The binder covers a patch of β-strands and neighbouring loops on its target, a lipocalin-like domain protein from an unclassified Methyloversatilis. This surface mixes aromatic and aliphatic side chains with acidic and basic ones, and the binder, a helical protein of 94 residues, lays its helices across it. Every structure and binding effect described here is a computed prediction, and none comes from an experiment.

Target sequence: MLQKSAVLKKSLFALMTAWALAAQPVAAQGAPKLDDEALSARLIGTWINPPDSPDYENFASSETYNADGSYEYREYDDNECRIVSALLKSRWHVWNGVIITEYDGGKALSDQVVSMEAERMVLRSVDDGVTAYRNRSTRCAPTTAKK

Starting binder sequence: MKSKKYLEKQLKKIEKQLAAAPSLENKVLLIARILELMEELGLPSEEARKEALEYFREVKNSKDPDLREDVYEDFIEVGKEEVFEKFMKEVENE

Predicted starting complex, target first:
């Protein structure tokens, strides 16, 4: 069982044209489109992989995206986020609809935001196309003590 | 859920995270978790323990004046400050 590990440094770019949101194109009366700033604002907070989702792998985990650009991943031994069994800290940003989690070793994890609602989002890993489901959680938010 | 299958999946996941060459702060957290999982699975851990001592030695010798306290706070957060203290004491006695 090994295979995986996918690192995605491949070509994912996106042409970064049109960041300018000085004036919204109100003429487009369609559904609103979330740009990277709006996605980033909605992403702030803590999200869990819900046990009733198809991608649940039998352990609880949470991902926290902080407004200061910091990111924290936790795994738990229980389903109530009380007993942390693993911790990893990093930084994050959103670029072209993709959540990028940046590690200091030069690797990054990238997930395309397929949909984003106030309490639920659907992601697709850029590397292997696997769909992941996340629910917002305030119970699993880490207690942030100052340093 | 502490089944053997669950622990094996966690071990493989943490090993991949460590292989991604994260920061030194993440390396010490990840290797400490790997050692814990190996112990629970009854696996030999001598090489992982040597690797852990290397990372804790790098923490001891780091030029970043805040790193040791930051790592200590991380180990408090996961309830494993005794593990941090044990490794740091061992490295300091070298």

Each mutant is built on and compared with the template, the best design so far, beginning with the starting binder. Mutations are always in the binder, and target residues are identified as such.

What does E77Y+K80S do? Binder E77 forms salt bridges with target R74 and K89 but lies near the like charge of target E72, while binder K80 only grazes target S85.

Predicted affinity decreases sharply, and the mutant has no reliable bound position. Losing the salt bridges may outweigh any relief from repulsion, although K80S could contribute too.

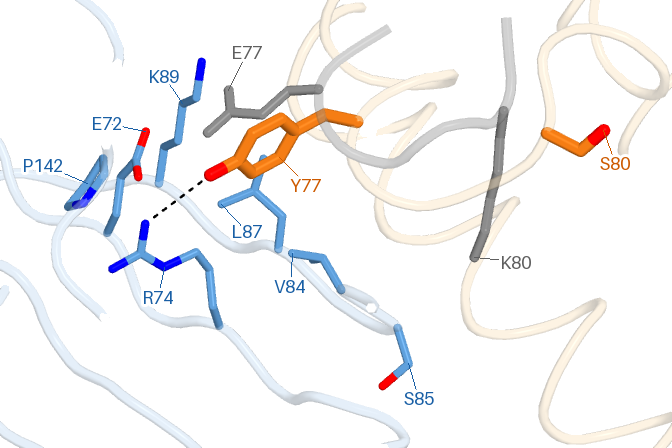
E77Y+K80S is shown with old side chains in gray, new ones in orange and target residues, including E72, R74, S85 and K89, in blue. Each close-up shows one of several predicted models, with close polar atoms joined by dashes; the text follows the consensus of the predictions, so the two can differ.

How does N26S+V78A fare? Binder N26 rests against target L88 and hydrogen-bonds to the backbone of target K89, and binder V78 sits on target V84 and L87.

The result is a large predicted loss, with no dependable picture of the complex. Both side chains shrink, which could loosen the fit along this strand, but their effects cannot be separated here.

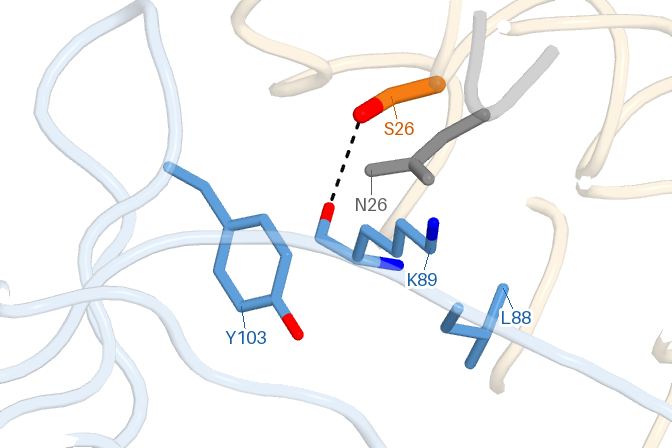
N26S is shown beside target L88, K89 and Y103.

What follows from A20T+L30Q? Binder A20 lightly brushes target G105 and K107, while binder L30 lies against target L88.

The modelled interaction gets much weaker, and the binder's placement becomes uncertain. A polar amide is probably a poor substitute in a leucine-to-leucine contact, though the β-branched threonine may also strain the first helix.

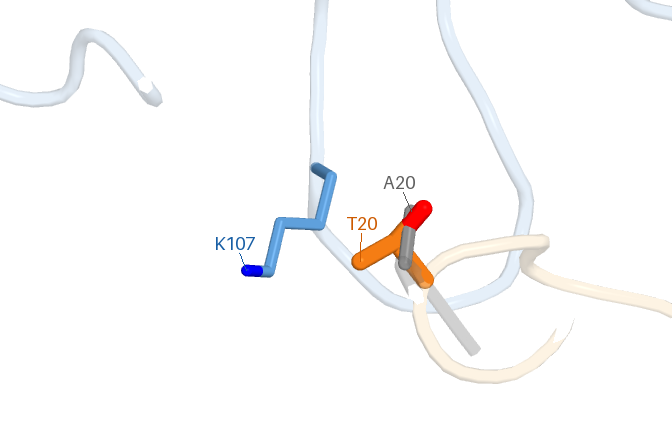
A20T, laid onto the template's pose, appears with target K107.

What happens with R33G? Binder R33 makes a salt bridge with target D77, hydrogen-bonds to target S85 and lies across target S85 and A86.

This mutation is predicted to impair binding severely, and no convincing complex emerges. Glycine leaves no side chain to cover the strand and tends to destabilize helices, and either effect could explain the loss.

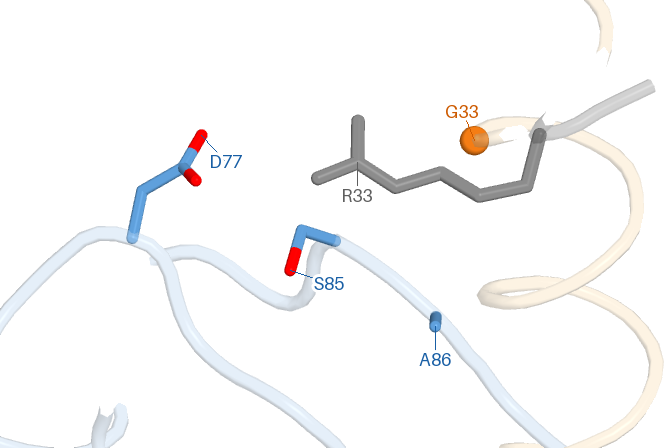
R33G is overlaid on the template's pose near target D77, S85 and A86.

What is the effect of N26W, at the asparagine that meets target L88 and the backbone of target K89?

By the model, the mutant is far less likely to bind, and it has no clear docking position. Tryptophan is probably too bulky for a site so close to the strand, and poorly shaped to keep the backbone hydrogen bond.

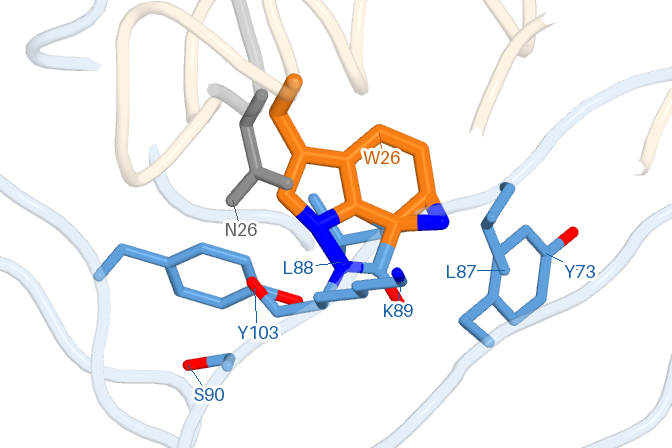
N26W is shown among target Y73, L88, K89 and Y103.

How does Q17A+E73A compare? Binder Q17 leans on target L88, whereas binder E73 scarcely reaches target K147.

Predicted affinity decreases greatly, and the new contacts cannot be assigned with confidence. Alanine at position 17 may be too short to reach target L88, but a contribution from E73A is not excluded.

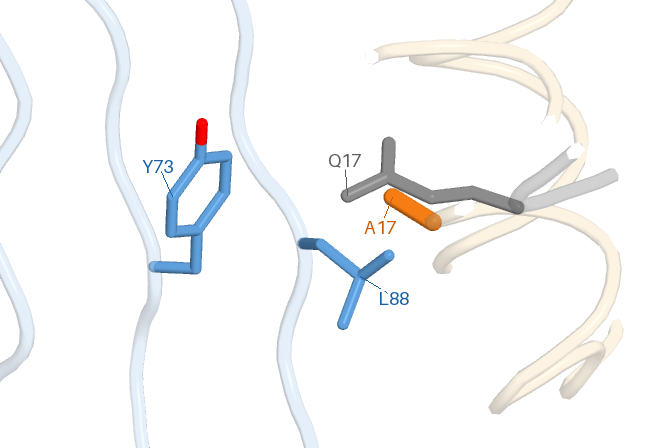
Q17A, placed on the template's pose, appears with target Y73 and L88.

What comes of K12F+S23R? Binder K12 touches target M1, and binder S23, in the loop after the first helix, touches target D104.

The modelled interaction gets weaker, with no trustworthy bound arrangement. Arginine near an aspartate might seem attractive, but the loop may lack room for it, or the phenylalanine may be left exposed. The cause remains open.

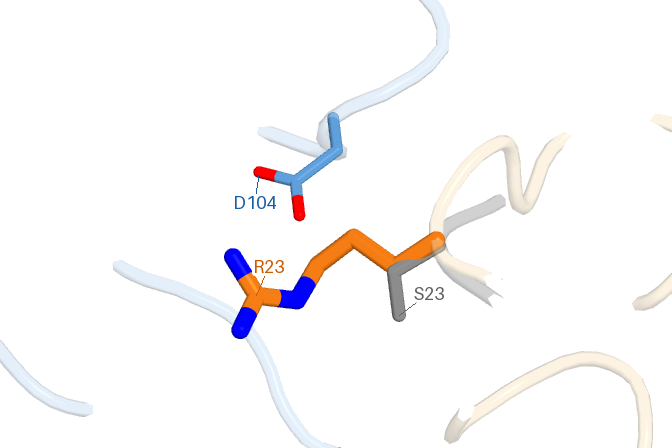
S23R is laid onto the template's pose beside target D104.

What does E25Q+L29F change? Binder E25 makes marginal contact with target K89, and binder L29 nestles against target L87.

The pair is predicted to impair binding, and the geometry of the complex is unresolved. The larger ring may fit poorly against target L87, while the neutral glutamine gives up any charge attraction to target K89.

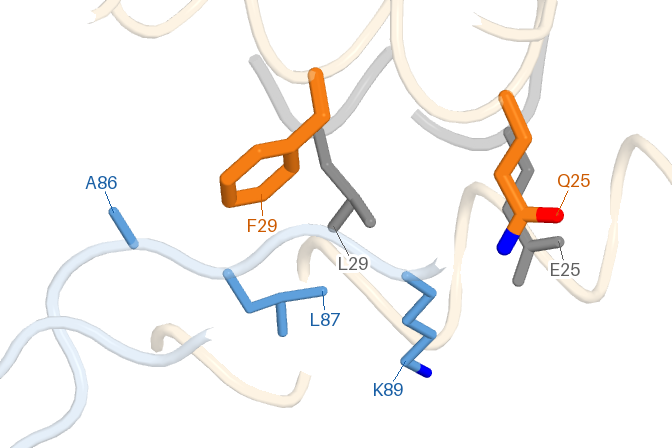
E25Q+L29F is shown with target A86, L87 and K89.

Where does K16Y+N26Q lead? Binder K16 sits near the like charge of target K4, and binder N26 engages target L88 and the backbone of target K89.

A large predicted loss follows, without a well-defined complex. Glutamine keeps the amide but adds a methylene, which could push it past its backbone partner. That would fit the result for N26W, although K16Y may share the responsibility.

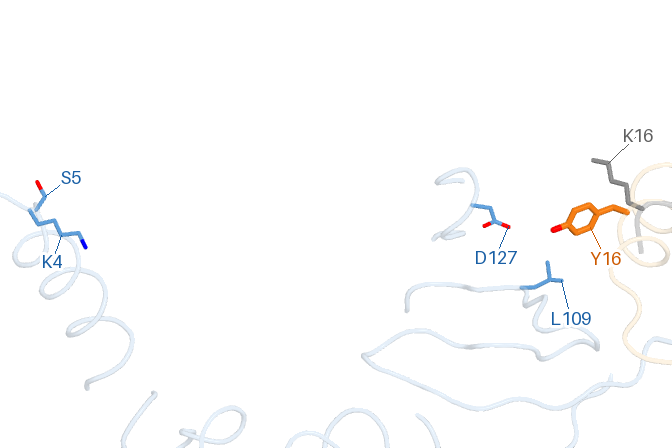
K16Y appears with target K4, S5, L109 and D127.

What about A20E, at an alanine that only skims target G105 and K107?

Predicted affinity is essentially unchanged, so the starting binder remains the template. The glutamate lies against target K107 without forming a salt bridge, and binder Q10 picks up contact with target F59. Added contacts evidently need not bring a predicted gain.

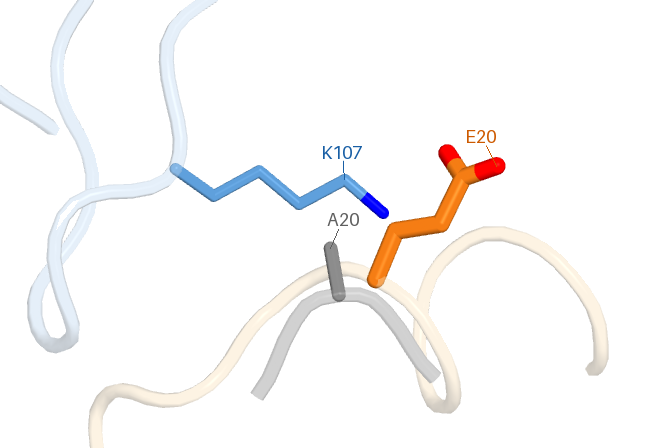
A20E is shown next to target K107.

How does Y6K+K13L turn out? Binder Y6 rests on target N58 and F59, while binder K13 touches and hydrogen-bonds to target Y73 and forms a salt bridge with target E75.

The modelled interaction stays about as strong, and the mutations are not kept. The binder shifts, bringing its K6, L13 and Q10 against target F59. Packing around that ring may compensate for the lost polar bonds.

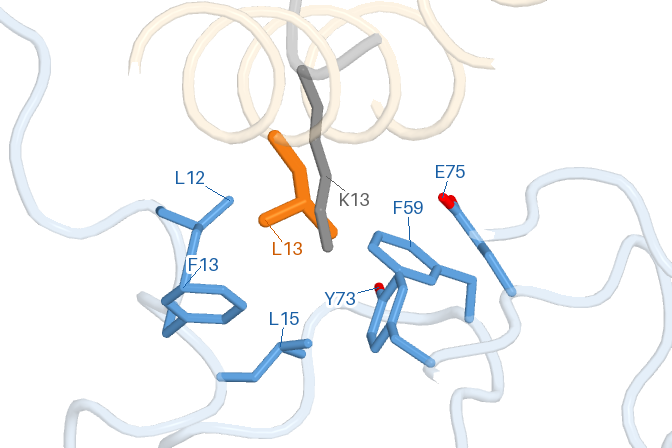
K13L is shown with target residues including F59, Y73 and E75.

What results from Q10K+K80N? Binder Q10 hydrogen-bonds to target E75, and binder K80 has only a glancing contact with target S85.

Predicted affinity increases, and this mutant becomes the template. Binder K10 forms salt bridges with target E75 and D77, hydrogen-bonds to target S85 and lies along target F59, while binder N80 has no lasting partner. As the binder shifts, its K9 reaches target F59 and its K13 pairs with target E57. Binder E77 loses both its unfavorable approach to target E72 and its bridge to target K89. Lysine at position 10 plausibly drives the gain, offering a charge for the acids and a hydrocarbon stem for the ring, but it is not tested alone.

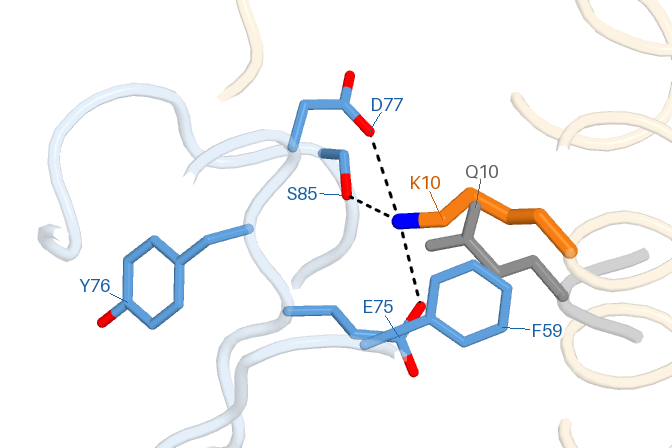
Q10K appears among target F59, E75, D77 and S85.

What does Q17M+N26S do to this template? Both original residues contact target L88, and binder N26 also bonds to the backbone of target K89.

There is no appreciable predicted gain or loss, and the template stays. Binder M17 reaches target Y73 as well as L88, while binder S26 preserves the asparagine's packing and hydrogen bond. Serine thus seems workable here, which casts suspicion on V78A in N26S+V78A. However, the template differs, and methionine could be masking a cost.

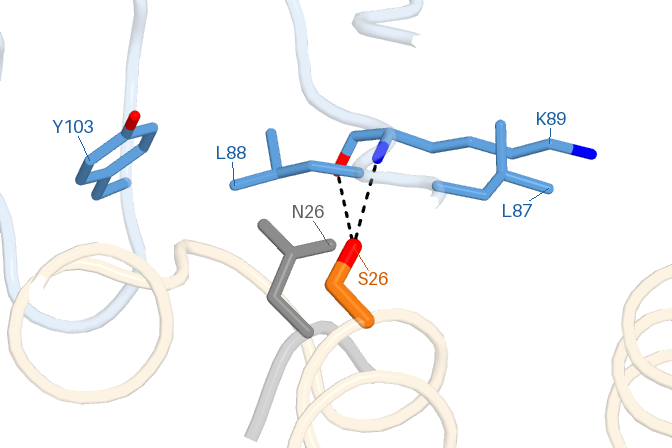
N26S is shown with target L87, L88, K89 and Y103.

How does K13F+R33Y perform? Binder K13 now bridges to target E57 and E75, hydrogen-bonds to target Y73 and touches target F59. Binder R33 pairs with target D77 and bonds to the backbone of target S85.

The mutant is less likely to bind, by the model. Binder F13 retains only the contact with target F59, while binder Y33 covers target S85 and A86 and hydrogen-bonds to the serine. Stripping position 13 of its polar bonds is a plausible cause, though the tyrosine's bulk may also matter.

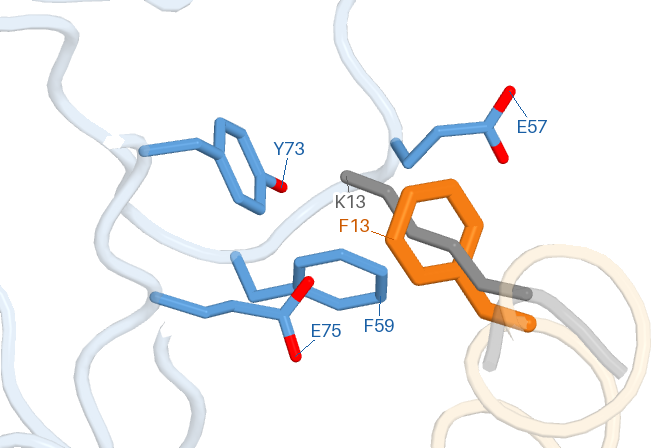
K13F is shown beside target E57, F59, Y73 and E75.

What happens when R33I replaces that same arginine, the partner of target D77 and S85?

The modelled interaction gets much stronger, and R33I joins the template. Isoleucine settles on target A86, while binder A20 gains contact with target Y103 and binder E77 with target V84. A compact hydrophobic side chain probably fits this stretch of strand better than arginine, while supplying the packing that glycine cannot. With binder K10 already paired to target D77, the arginine's charge may be dispensable.

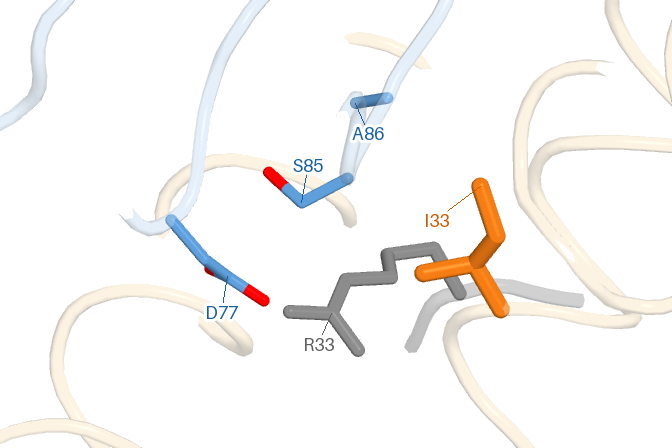
R33I appears with target D77, S85 and A86.

What difference does Y6F make? In this template, binder Y6 lies against target F59 and hydrogen-bonds to target D77.

Predicted affinity decreases steeply. Phenylalanine still meets target F59, but the hydrogen bond is gone, as are the contacts of binder K2 with target D77 and binder A20 with target Y103. The hydroxyl probably helps position the first helix. Its importance appears to depend on context, since Y6K+K13L is tolerated in the starting binder, which lacks this bond.

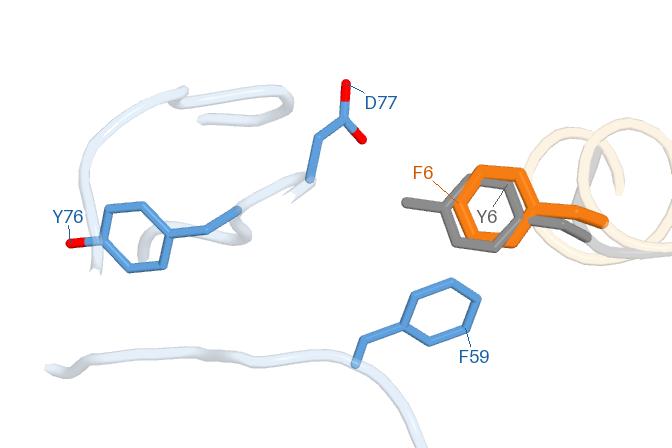
Y6F is shown near target F59, Y76 and D77.

And what of Y6N, at the same tyrosine between target F59 and D77?

It too is predicted to impair binding heavily, leaving the binder without a reliable placement. Asparagine can donate a hydrogen bond, but it is probably too short to reach target D77 and cover target F59 as tyrosine does in this template.

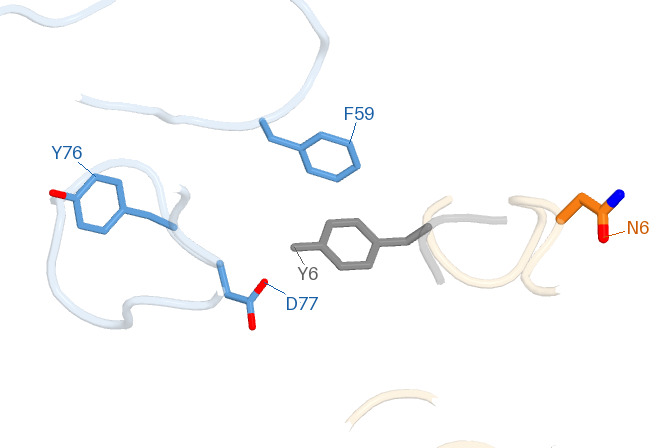
Y6N is overlaid on the template's pose with target F59, Y76 and D77.

What does Q17M+A19E bring? Binder Q17 now only brushes target Y73, E75, A86 and L88, and binder A19 has no consistent target contact.

The pair is predicted to improve binding, and both mutations are kept. Binder M17 fits against target Y73 and L88, while binder E19 just reaches target D104. A backbone-to-backbone hydrogen bond forms between binder A20 and target D104, and binder K13 leaves target F59. Flexible, nonpolar methionine seems suited to its tyrosine and leucine neighbours, but Q17M+N26S is neutral on an earlier template, so the credit cannot go to methionine alone.

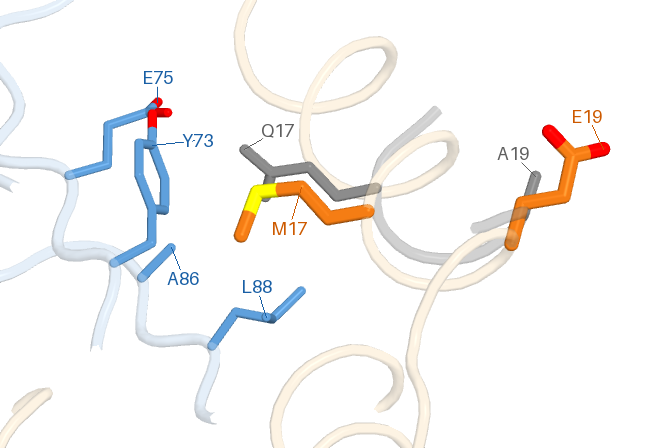
Q17M+A19E is shown with target Y73, E75, A86 and L88.

The best design overall carries Q10K+Q17M+A19E+R33I+K80N. Its interface is modelled with confidence, and it shows a large predicted gain over the starting binder.

Final binder sequence: MKSKKYLEKKLKKIEKMLEAAPSLENKVLLIAIILELMEELGLPSEEARKEALEYFREVKNSKDPDLREDVYEDFIEVGNEEVFEKFMKEVENE

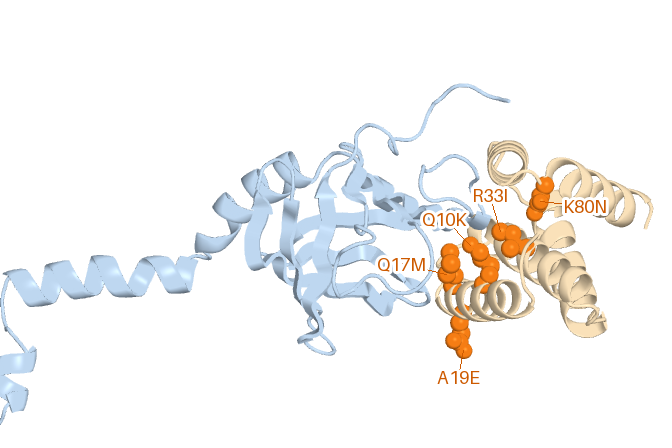
The whole final complex shows the target in pale blue and the binder in pale orange, with side chains that differ from the start as orange spheres.

Against this target, the predictions favor nonpolar cover for the stretch from target V84 to L88. Binder M17 lies over target Y73 and L88, binder L29 on target L87, and binder I33 and V78 on target A86. The compact hydrophobic residue at position 33 has the clearest support, because its predicted gain comes from a single mutation. Position 26 appears to need a small polar side chain that can bond to the backbone of target K89.

Around this core, the predictions favor complementary polar groups. Lysines at binder positions 10 and 13 serve the acidic patch of target E75 and D77, and tyrosine at position 6 offers a ring to target F59 and a hydroxyl to target D77. Acidic residues at binder positions 25 and 74 pair with target K89, and another at position 77 pairs with target R74.

The clearest things to avoid, by the model, are glycine at position 33, tryptophan at 26, and loss of the tyrosine hydroxyl at 6 once it bonds to target D77. Paired mutations also argue, less conclusively, against alanine at 17 or 78, a polar residue at 30, and aromatic rings at 13, 29 or 77.